Mutating a nanobody against Luteitalea phosphopantetheine adenylyltransferase

The target is phosphopantetheine adenylyltransferase from Luteitalea, possibly a single domain of it: MSEARVALVAGSFDPITNGHLDVIQRAHRLFGRVVVAVLVNPGKSPMLSLDERLAVIHDTVAGIAGIDVVAFEGLLVEAAVTHGATVVVRGLRSVTDYEHEWPMARMNARLLPGLETVYVSASAEWAHVSSSLVRQIHALGGAIDAFVPPAVLTHLGRRDQADGKT

The starting nanobody, numbered sequentially along its chain: QVQLVESGGGSVQPGESLRLSCQASGRISNLNSMAWYRQAPGKQRELVARIFSDGEEKYGDSAWGRFTISRDNTRNTVYLQMTSLNVEDTAVYYCNGLYIPRGRITTVQSYWGRGTQVTVSS

Backbone model:
């Protein structure tokens, strides 16, 4: 067995989806250690705050040894250097995804020689799931529990305890 | 480094109440959030409730309407007030704290207590 490598799985995770979780778990099986890197994005109004996104991801992966949750601003390669990651793992849902991903992978390799990008095909179960679709369904009042880890529902599915508090 | 110690567990009958406490060795106002988890025999650890530094509270489905998380920054203590307990609430309850250092690139630091047993039996 080669020594375990540190893989980076990055995204905004607003929210994390079951598709993201699948990629994280597969990266963990392939490489032994995973850094889940959450992009700080203070621009528009996110569905979940940075603190909430980090807490949700922590709650989702807490039972898996060898996974760290980090936040970063700026270039993905900077997060990779800081956390000793030599591999970026991306999920592909389609051939169109690959066409968009290829230029980014080449740019990252130029910025940090020796950083490899590995693609894993999205499972058929999750190929249609994205954070943006989840946000749209939720905003329209649709149920999202089939598409996201339970911790997302805890932070989004506001349940009013006021009857017990007042 | 923050150390967390839970207390207040015990045996109760269905319908009764308990209050759990979690004492921290450092200032809890420095943590981004604090939480209660539980783990019943043979089950995965699950989030019961989380309170963020801004006071926002989040509750898992098992806790909704029955449990209240709160904190006292002067005593460095987080509480879980549990009411209307039932047999399914039997578990070891764990305190958790998350610290997210400031900076451009930071690692979430997670602190866990050793747990306190809650047993609900008729």
């Amino acid at each position: 067995m080669s020594e375990a490598r540190v893989a980076l799985v990055a995204g905004s995770f607003d929210p994390i989806t079951n598709g993201h979780l699948d990629v994280i778990q597969r990266a963990h099986r392939l490489f032994g250690r995973v850094v889940v890197a959450v992009l700080v994005n203070p621009g528009k109004s996110p569905m979940l705050s940075l603190d909430e996104r980090l807490a949700v991801i922590h709650d989702t992966v807490a039972g898996i040894a060898g996974i760290d949750v980090v936040a970063f601003e700026g270039l993905l390669v900077e997060a990779a250097v800081t956390h000793g990651a030599t591999v970026v793992v991306r999920g592909l849902r389609s051939v169109t995804d690959y066409e968009h991903e290829w230029p980014m992978a080449r740019m990252n390799a130029r910025l940090l020689p020796g950083l490899e990008t590995v693609y894993v095909s999205a499972s058929a179960e999750w190929a249609h799931v994205s954070s943006s679709l989840v946000r749209q369904i939720h905003a329209l009042g649709g149920a999202i529990d089939a598409f996201v880890p339970p911790a997302v529902l805890t932070h989004l599915g506001r349940r009013d305890q006021a009857d017990g508090k007042t | 480094q923050v150390q967390l110690v839970e207390s207040g567990g015990g045996s109760v009958q269905p319908g009764e109440s308990l209050r759990l406490s979690c004492q921290a060795s450092g200032r809890i106002s420095n943590l981004n959030s604090m939480a209660w988890y539980r783990q019943a025999p043979g089950k995965q650890r699950e989030l019961v409730a989380r309170i963020f530094s801004d006071g926002e509270e989040k509750y898992g489905d098992s806790a909704w309407g029955r449990f209240t998380i709160s904190r006292d920054n002067t005593r460095n203590t987080v509480y879980l007030q549990m009411t209307s307990l039932n047999v399914e609430d039997t578990a070891v309850y764990y305190c958790n704290g998350l610290y997210i250092p400031r900076g451009r690139i930071t690692t979430v630091q997670s602190y866990w207590g050793r747990g306190t047993q809650v047993t609900v039996s008729s």

All structures and outcomes here are model predictions, not experimental results.

The first candidate was Y59S in CDR2, where the tyrosine only grazed the target's Thr154 and Lys165. For this binder, the mutation was predicted to help binding, and it became the running best. Ser59 still just brushed Thr154, so the contacts did not explain the gain.

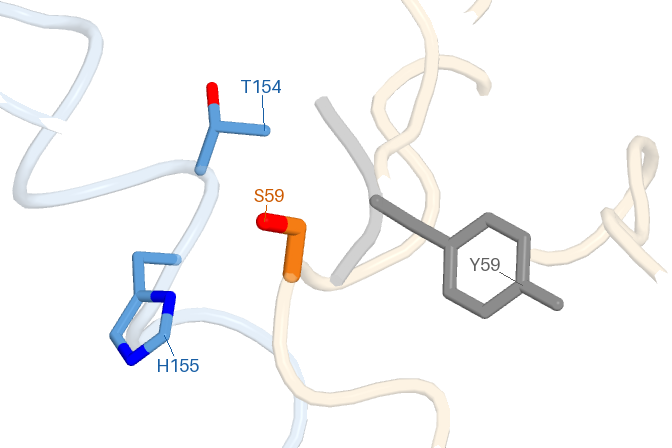
Y59S near the target's Thr154 and His155, with the old side chain gray, the new one orange and target residues blue. The close-ups each come from a single predicted structure, whose polar contacts are dashed; a bond that most other predictions lack is treated as absent in the text.

Next door, K58A replaced a lysine that formed a salt bridge with the target's Glu52 and rested against His155. Versus the running best, this variant was predicted to bind much more weakly. Ala58 touched the target's Thr154 and His155, but losing the charge pair probably outweighed that.

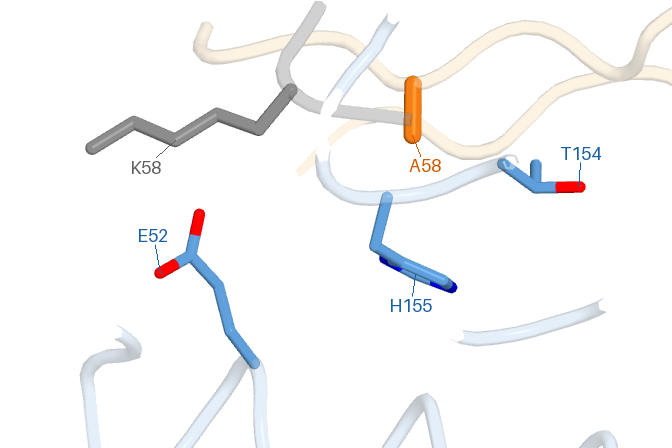
K58A with the target's Glu52, Thr154 and His155.

R50S, also in CDR2, removed an arginine that lay against the target's helical Ala55 and paired with Asp59. The prediction was a far worse binder. Ser50 hardly reached the target, and new contacts from the binder's Phe52 and Trp112 did not compensate. A short, neutral side chain was likely a poor partner for the aspartate.

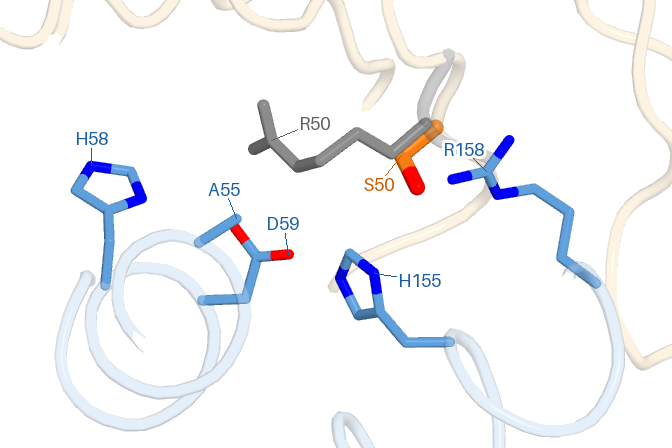
R50S with the target's Ala55, His58, Asp59, His155 and Arg158.

R50I altered the same arginine, together with V108P in CDR3. Val108 touched the target's Leu54 and Val69 and hydrogen-bonded backbone to backbone with the latter, a strand residue. Predicted affinity declined steeply from the running best, and no reliable pose emerged. Either mutation could have been responsible: isoleucine cannot form a salt bridge, and proline lacks the backbone NH used in strand pairing.

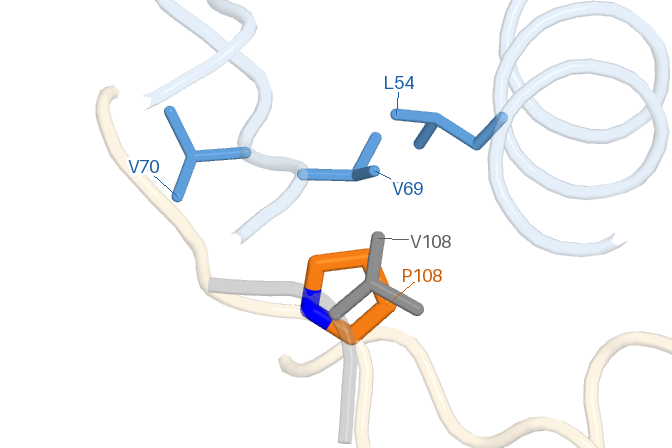
V108P with the target's Leu54, Val69 and Val70.

S110N changed a CDR3 serine that sat against the target's His58 and hydrogen-bonded to it. Against the target, the variant showed a large loss in computed affinity and could not be placed with confidence. Asparagine can also hydrogen-bond, so its extra size or different geometry may have been the problem.

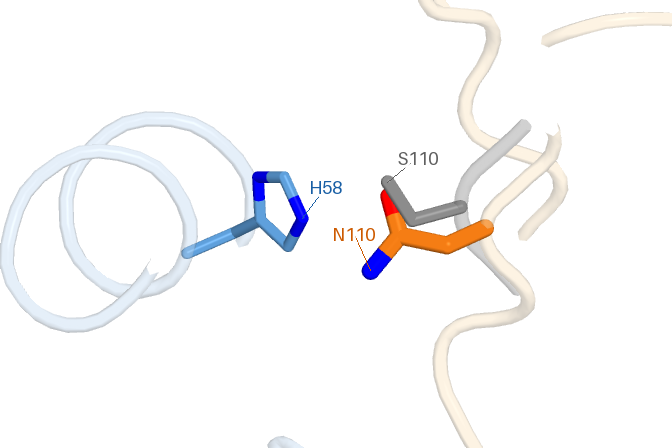
S110N beside the target's His58.

I100F and V108M came together in CDR3, where Ile100 had touched the target's Asp51 and Leu54, and Val108 its Leu54 and Val69. The pair was predicted to hinder binding. Phe100 contacted the target's Leu50, Leu54 and Ala71, while Met108 kept the valine's contacts and added His58. The extra bulk may have fitted poorly around Leu54, though neither mutation could be blamed individually.

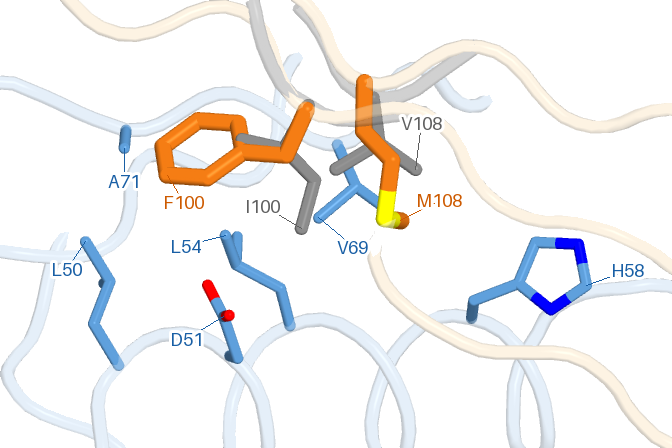
I100F and V108M with the target's Leu50, Asp51, Leu54, His58, Val69 and Ala71.

R104M replaced a CDR3 arginine that hydrogen-bonded to the backbone of the target's loop residue Glu73 and formed a salt bridge with Glu78. The variant and the running best were predicted to bind about equally, so it was not kept. Met104 only skimmed the target's Thr82, while the binder's Thr106 and Thr107 made altered contacts around Ala71 and Asp68. That salt bridge seemed dispensable, perhaps because the loop could resettle.

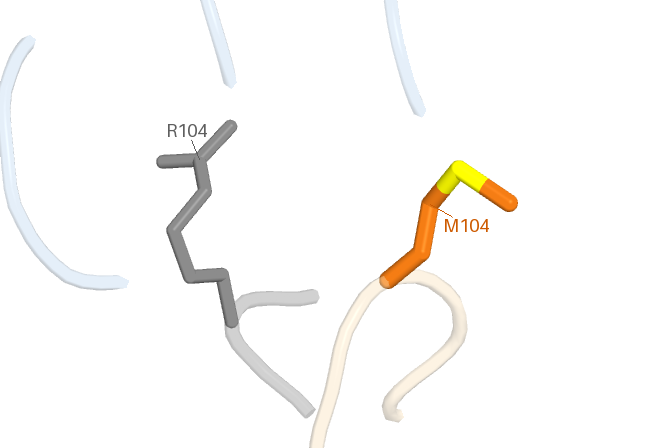
R104M, with the old binder laid onto the new pose and no target residue near enough to draw.

The next candidate combined F52I in CDR2 with I105M in CDR3. Phe52 had covered the target's Asp51, Glu52, Ala55 and His155, and Ile105 had sat among its Phe72, Glu78, Ala79, Thr82 and His83. This was modelled as a better binder and became the running best, carrying Y59S along. Each new side chain kept its predecessor's partners except the histidine. The binder's Arg50 left Ala55, settled against Asp59 and gained a backbone hydrogen bond with Arg158, while its Ala63 met Thr154. Better overall seating may explain the gain, which could not be assigned to either mutation.

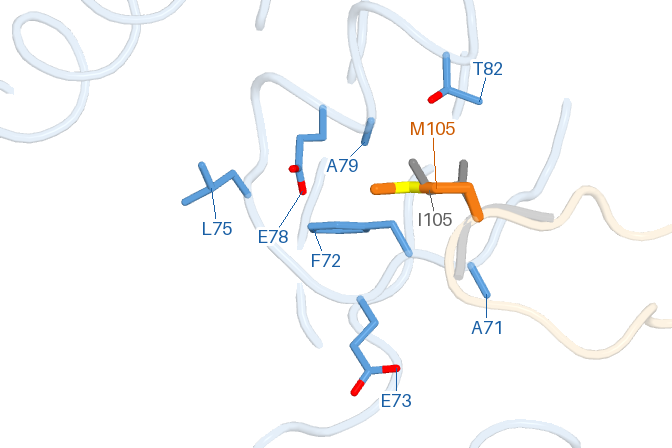
I105M with the target's Phe72, Glu78, Ala79, Thr82 and neighbors.

L98V and R104Y followed in CDR3. Leu98 had lain against the target's Ala55 and His58, and Arg104 still engaged Glu73 and Glu78. Predicted affinity fell far below the running best. Val98 no longer reached Ala55, and Tyr104 made only a hydrogen bond to Glu78. Since methionine had been tolerated at 104, the shortened leucine was a plausible culprit, though the rigid tyrosine ring could also have hurt.

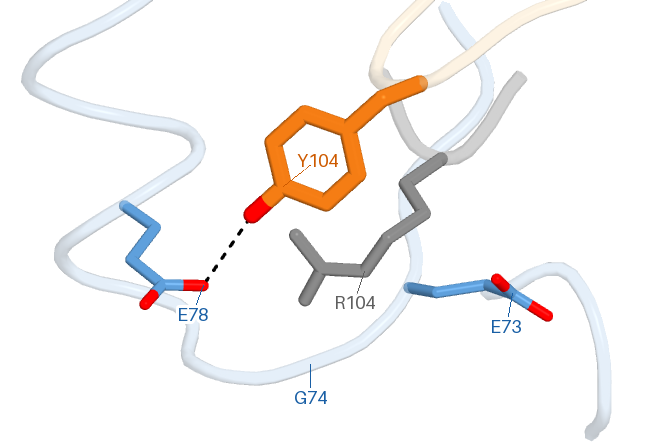
R104Y with the target's Glu73, Gly74 and Glu78.

R50K and V108I were conservative changes to the arginine engaging the target's Asp59 and Arg158 and the valine paired with its Val69. The variant showed a large loss in predicted affinity. Lys50 kept the salt bridge but lost the bond with Arg158, Ile108 added contact with His58, and the binder's Asn32 lost its hydrogen bond to Asp51. Preserving charge and hydrophobicity was apparently not enough, so exact shape probably mattered at one or both positions.

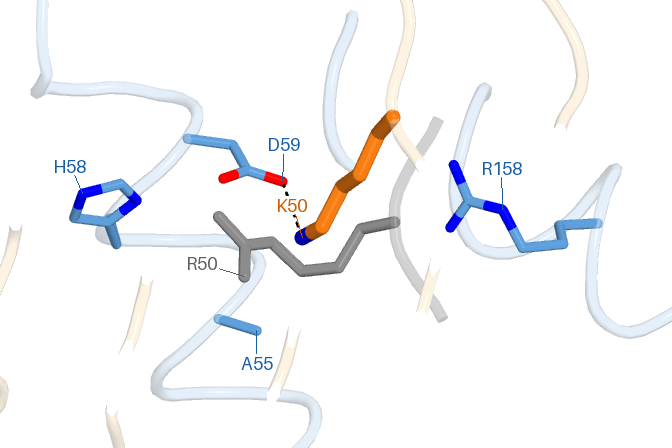
R50K with the target's Ala55, His58, Asp59 and Arg158.

I100T put a smaller, polar residue where isoleucine touched the target's Asp51 and Leu54. For this binder, it was predicted to be roughly neutral and was not carried forward. Thr100 kept Leu54, and the binder's Asn32 came up against Asp51, possibly making up for the lost contact.

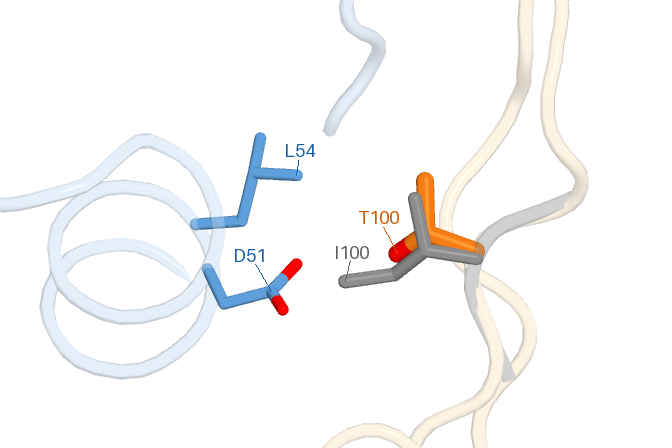
I100T with the target's Asp51 and Leu54.

I52V trimmed the side chain lying on the target's Asp51, Glu52 and Ala55, while N96L replaced a CDR3 asparagine that scarcely met His58. Compared with the running best, the variant was expected to bind far more weakly. Val52 traded Ala55 for His155, Leu96 pressed against His58, and the binder's Ser110 lost its hydrogen bond to that histidine. Crowding there was one possible cause, and the smaller valine another.

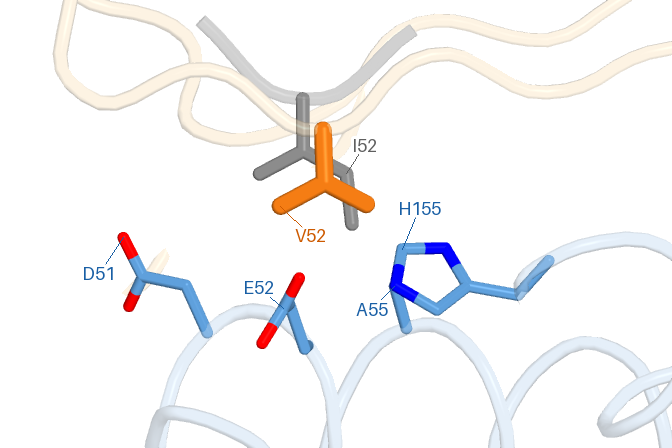
I52V with the target's Asp51, Glu52, Ala55 and His155.

N96Y changed that same asparagine, at the fringe of the target's His58, on its own. The result was a much worse predicted binder with no dependable pose. The position probably had little room for a ring, despite the asparagine's faint contact.

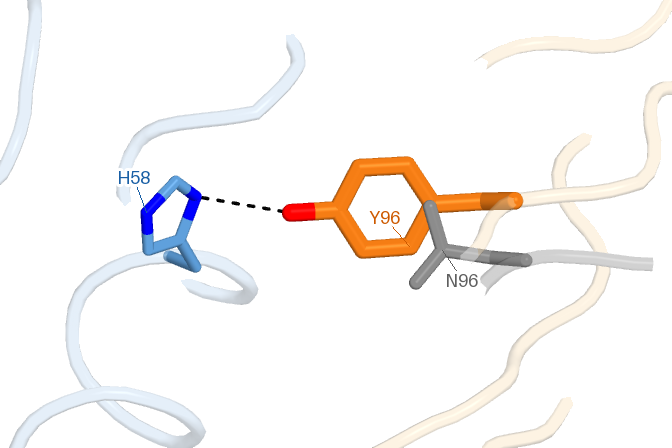
N96Y beside the target's His58.

R104G and V108M removed the arginine's side chain near the target's Glu73 and Glu78 and lengthened the valine at Leu54 and Val69. Computed affinity dropped sharply from the running best. Gly104 barely approached the target's Ala71, and Met108 again added His58 while keeping its backbone bond. Glycine may have loosened the loop, although V108M had also been part of an earlier decline.

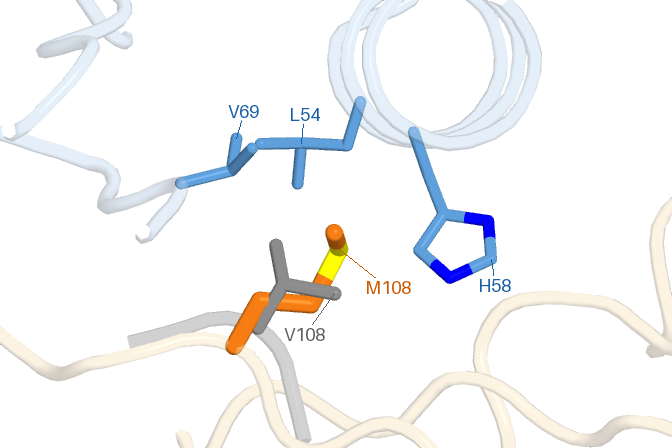
V108M with the target's Leu54, His58 and Val69.

L98T and S110K changed the leucine over the target's Ala55 and His58 and the serine hydrogen-bonded to His58. The variant showed a large predicted loss in affinity, with no trustworthy pose. Threonine offered less nonpolar surface and lysine was far longer than serine, so either could have disturbed the fit.

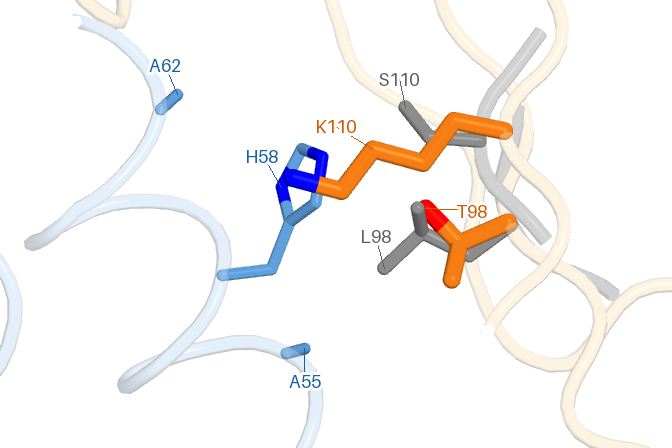
L98T and S110K laid onto the earlier design's pose, with the target's Ala55, His58 and Ala62.

The overall best carried Y59S, F52I and I105M. It was predicted to bind far better than the start, with a confidently modelled interface: QVQLVESGGGSVQPGESLRLSCQASGRISNLNSMAWYRQAPGKQRELVARIISDGEEKSGDSAWGRFTISRDNTRNTVYLQMTSLNVEDTAVYYCNGLYIPRGRMTTVQSYWGRGTQVTVSS

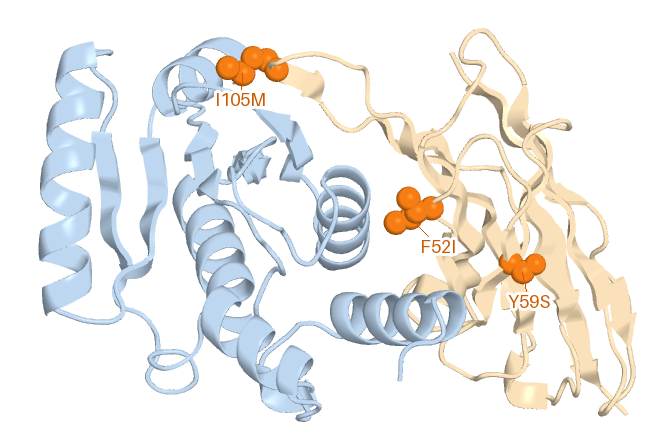
The final complex, with the target pale blue, the binder pale orange and the mutated side chains as orange spheres.

The predictions favored a binder that covered the target's helix from Asp51 to Ala62 and ran CDR3 along the strand at Val69 to Ala71. On the helix, that meant binder Arg50 and Tyr37 meeting Asp59, Asn32 bonding to Asp51, nonpolar Ile52 and Leu98 over Ala55, and a small Ser110 bonding to His58. On the strand, it meant backbone hydrogen bonds from binder Thr106 and Val108, with nonpolar Met105 by the target's Phe72 and Ala79. Binder Lys58 was also favored over alanine, although its salt bridge was not evident in the final model.

There was some latitude at binder positions 100 and 104, which accepted threonine and methionine respectively. The predictions argued against removing Arg50 or adding bulk at 96 or 110, near the target's His58. Every candidate that altered Leu98 or Val108 also lost predicted affinity, though always alongside another mutation.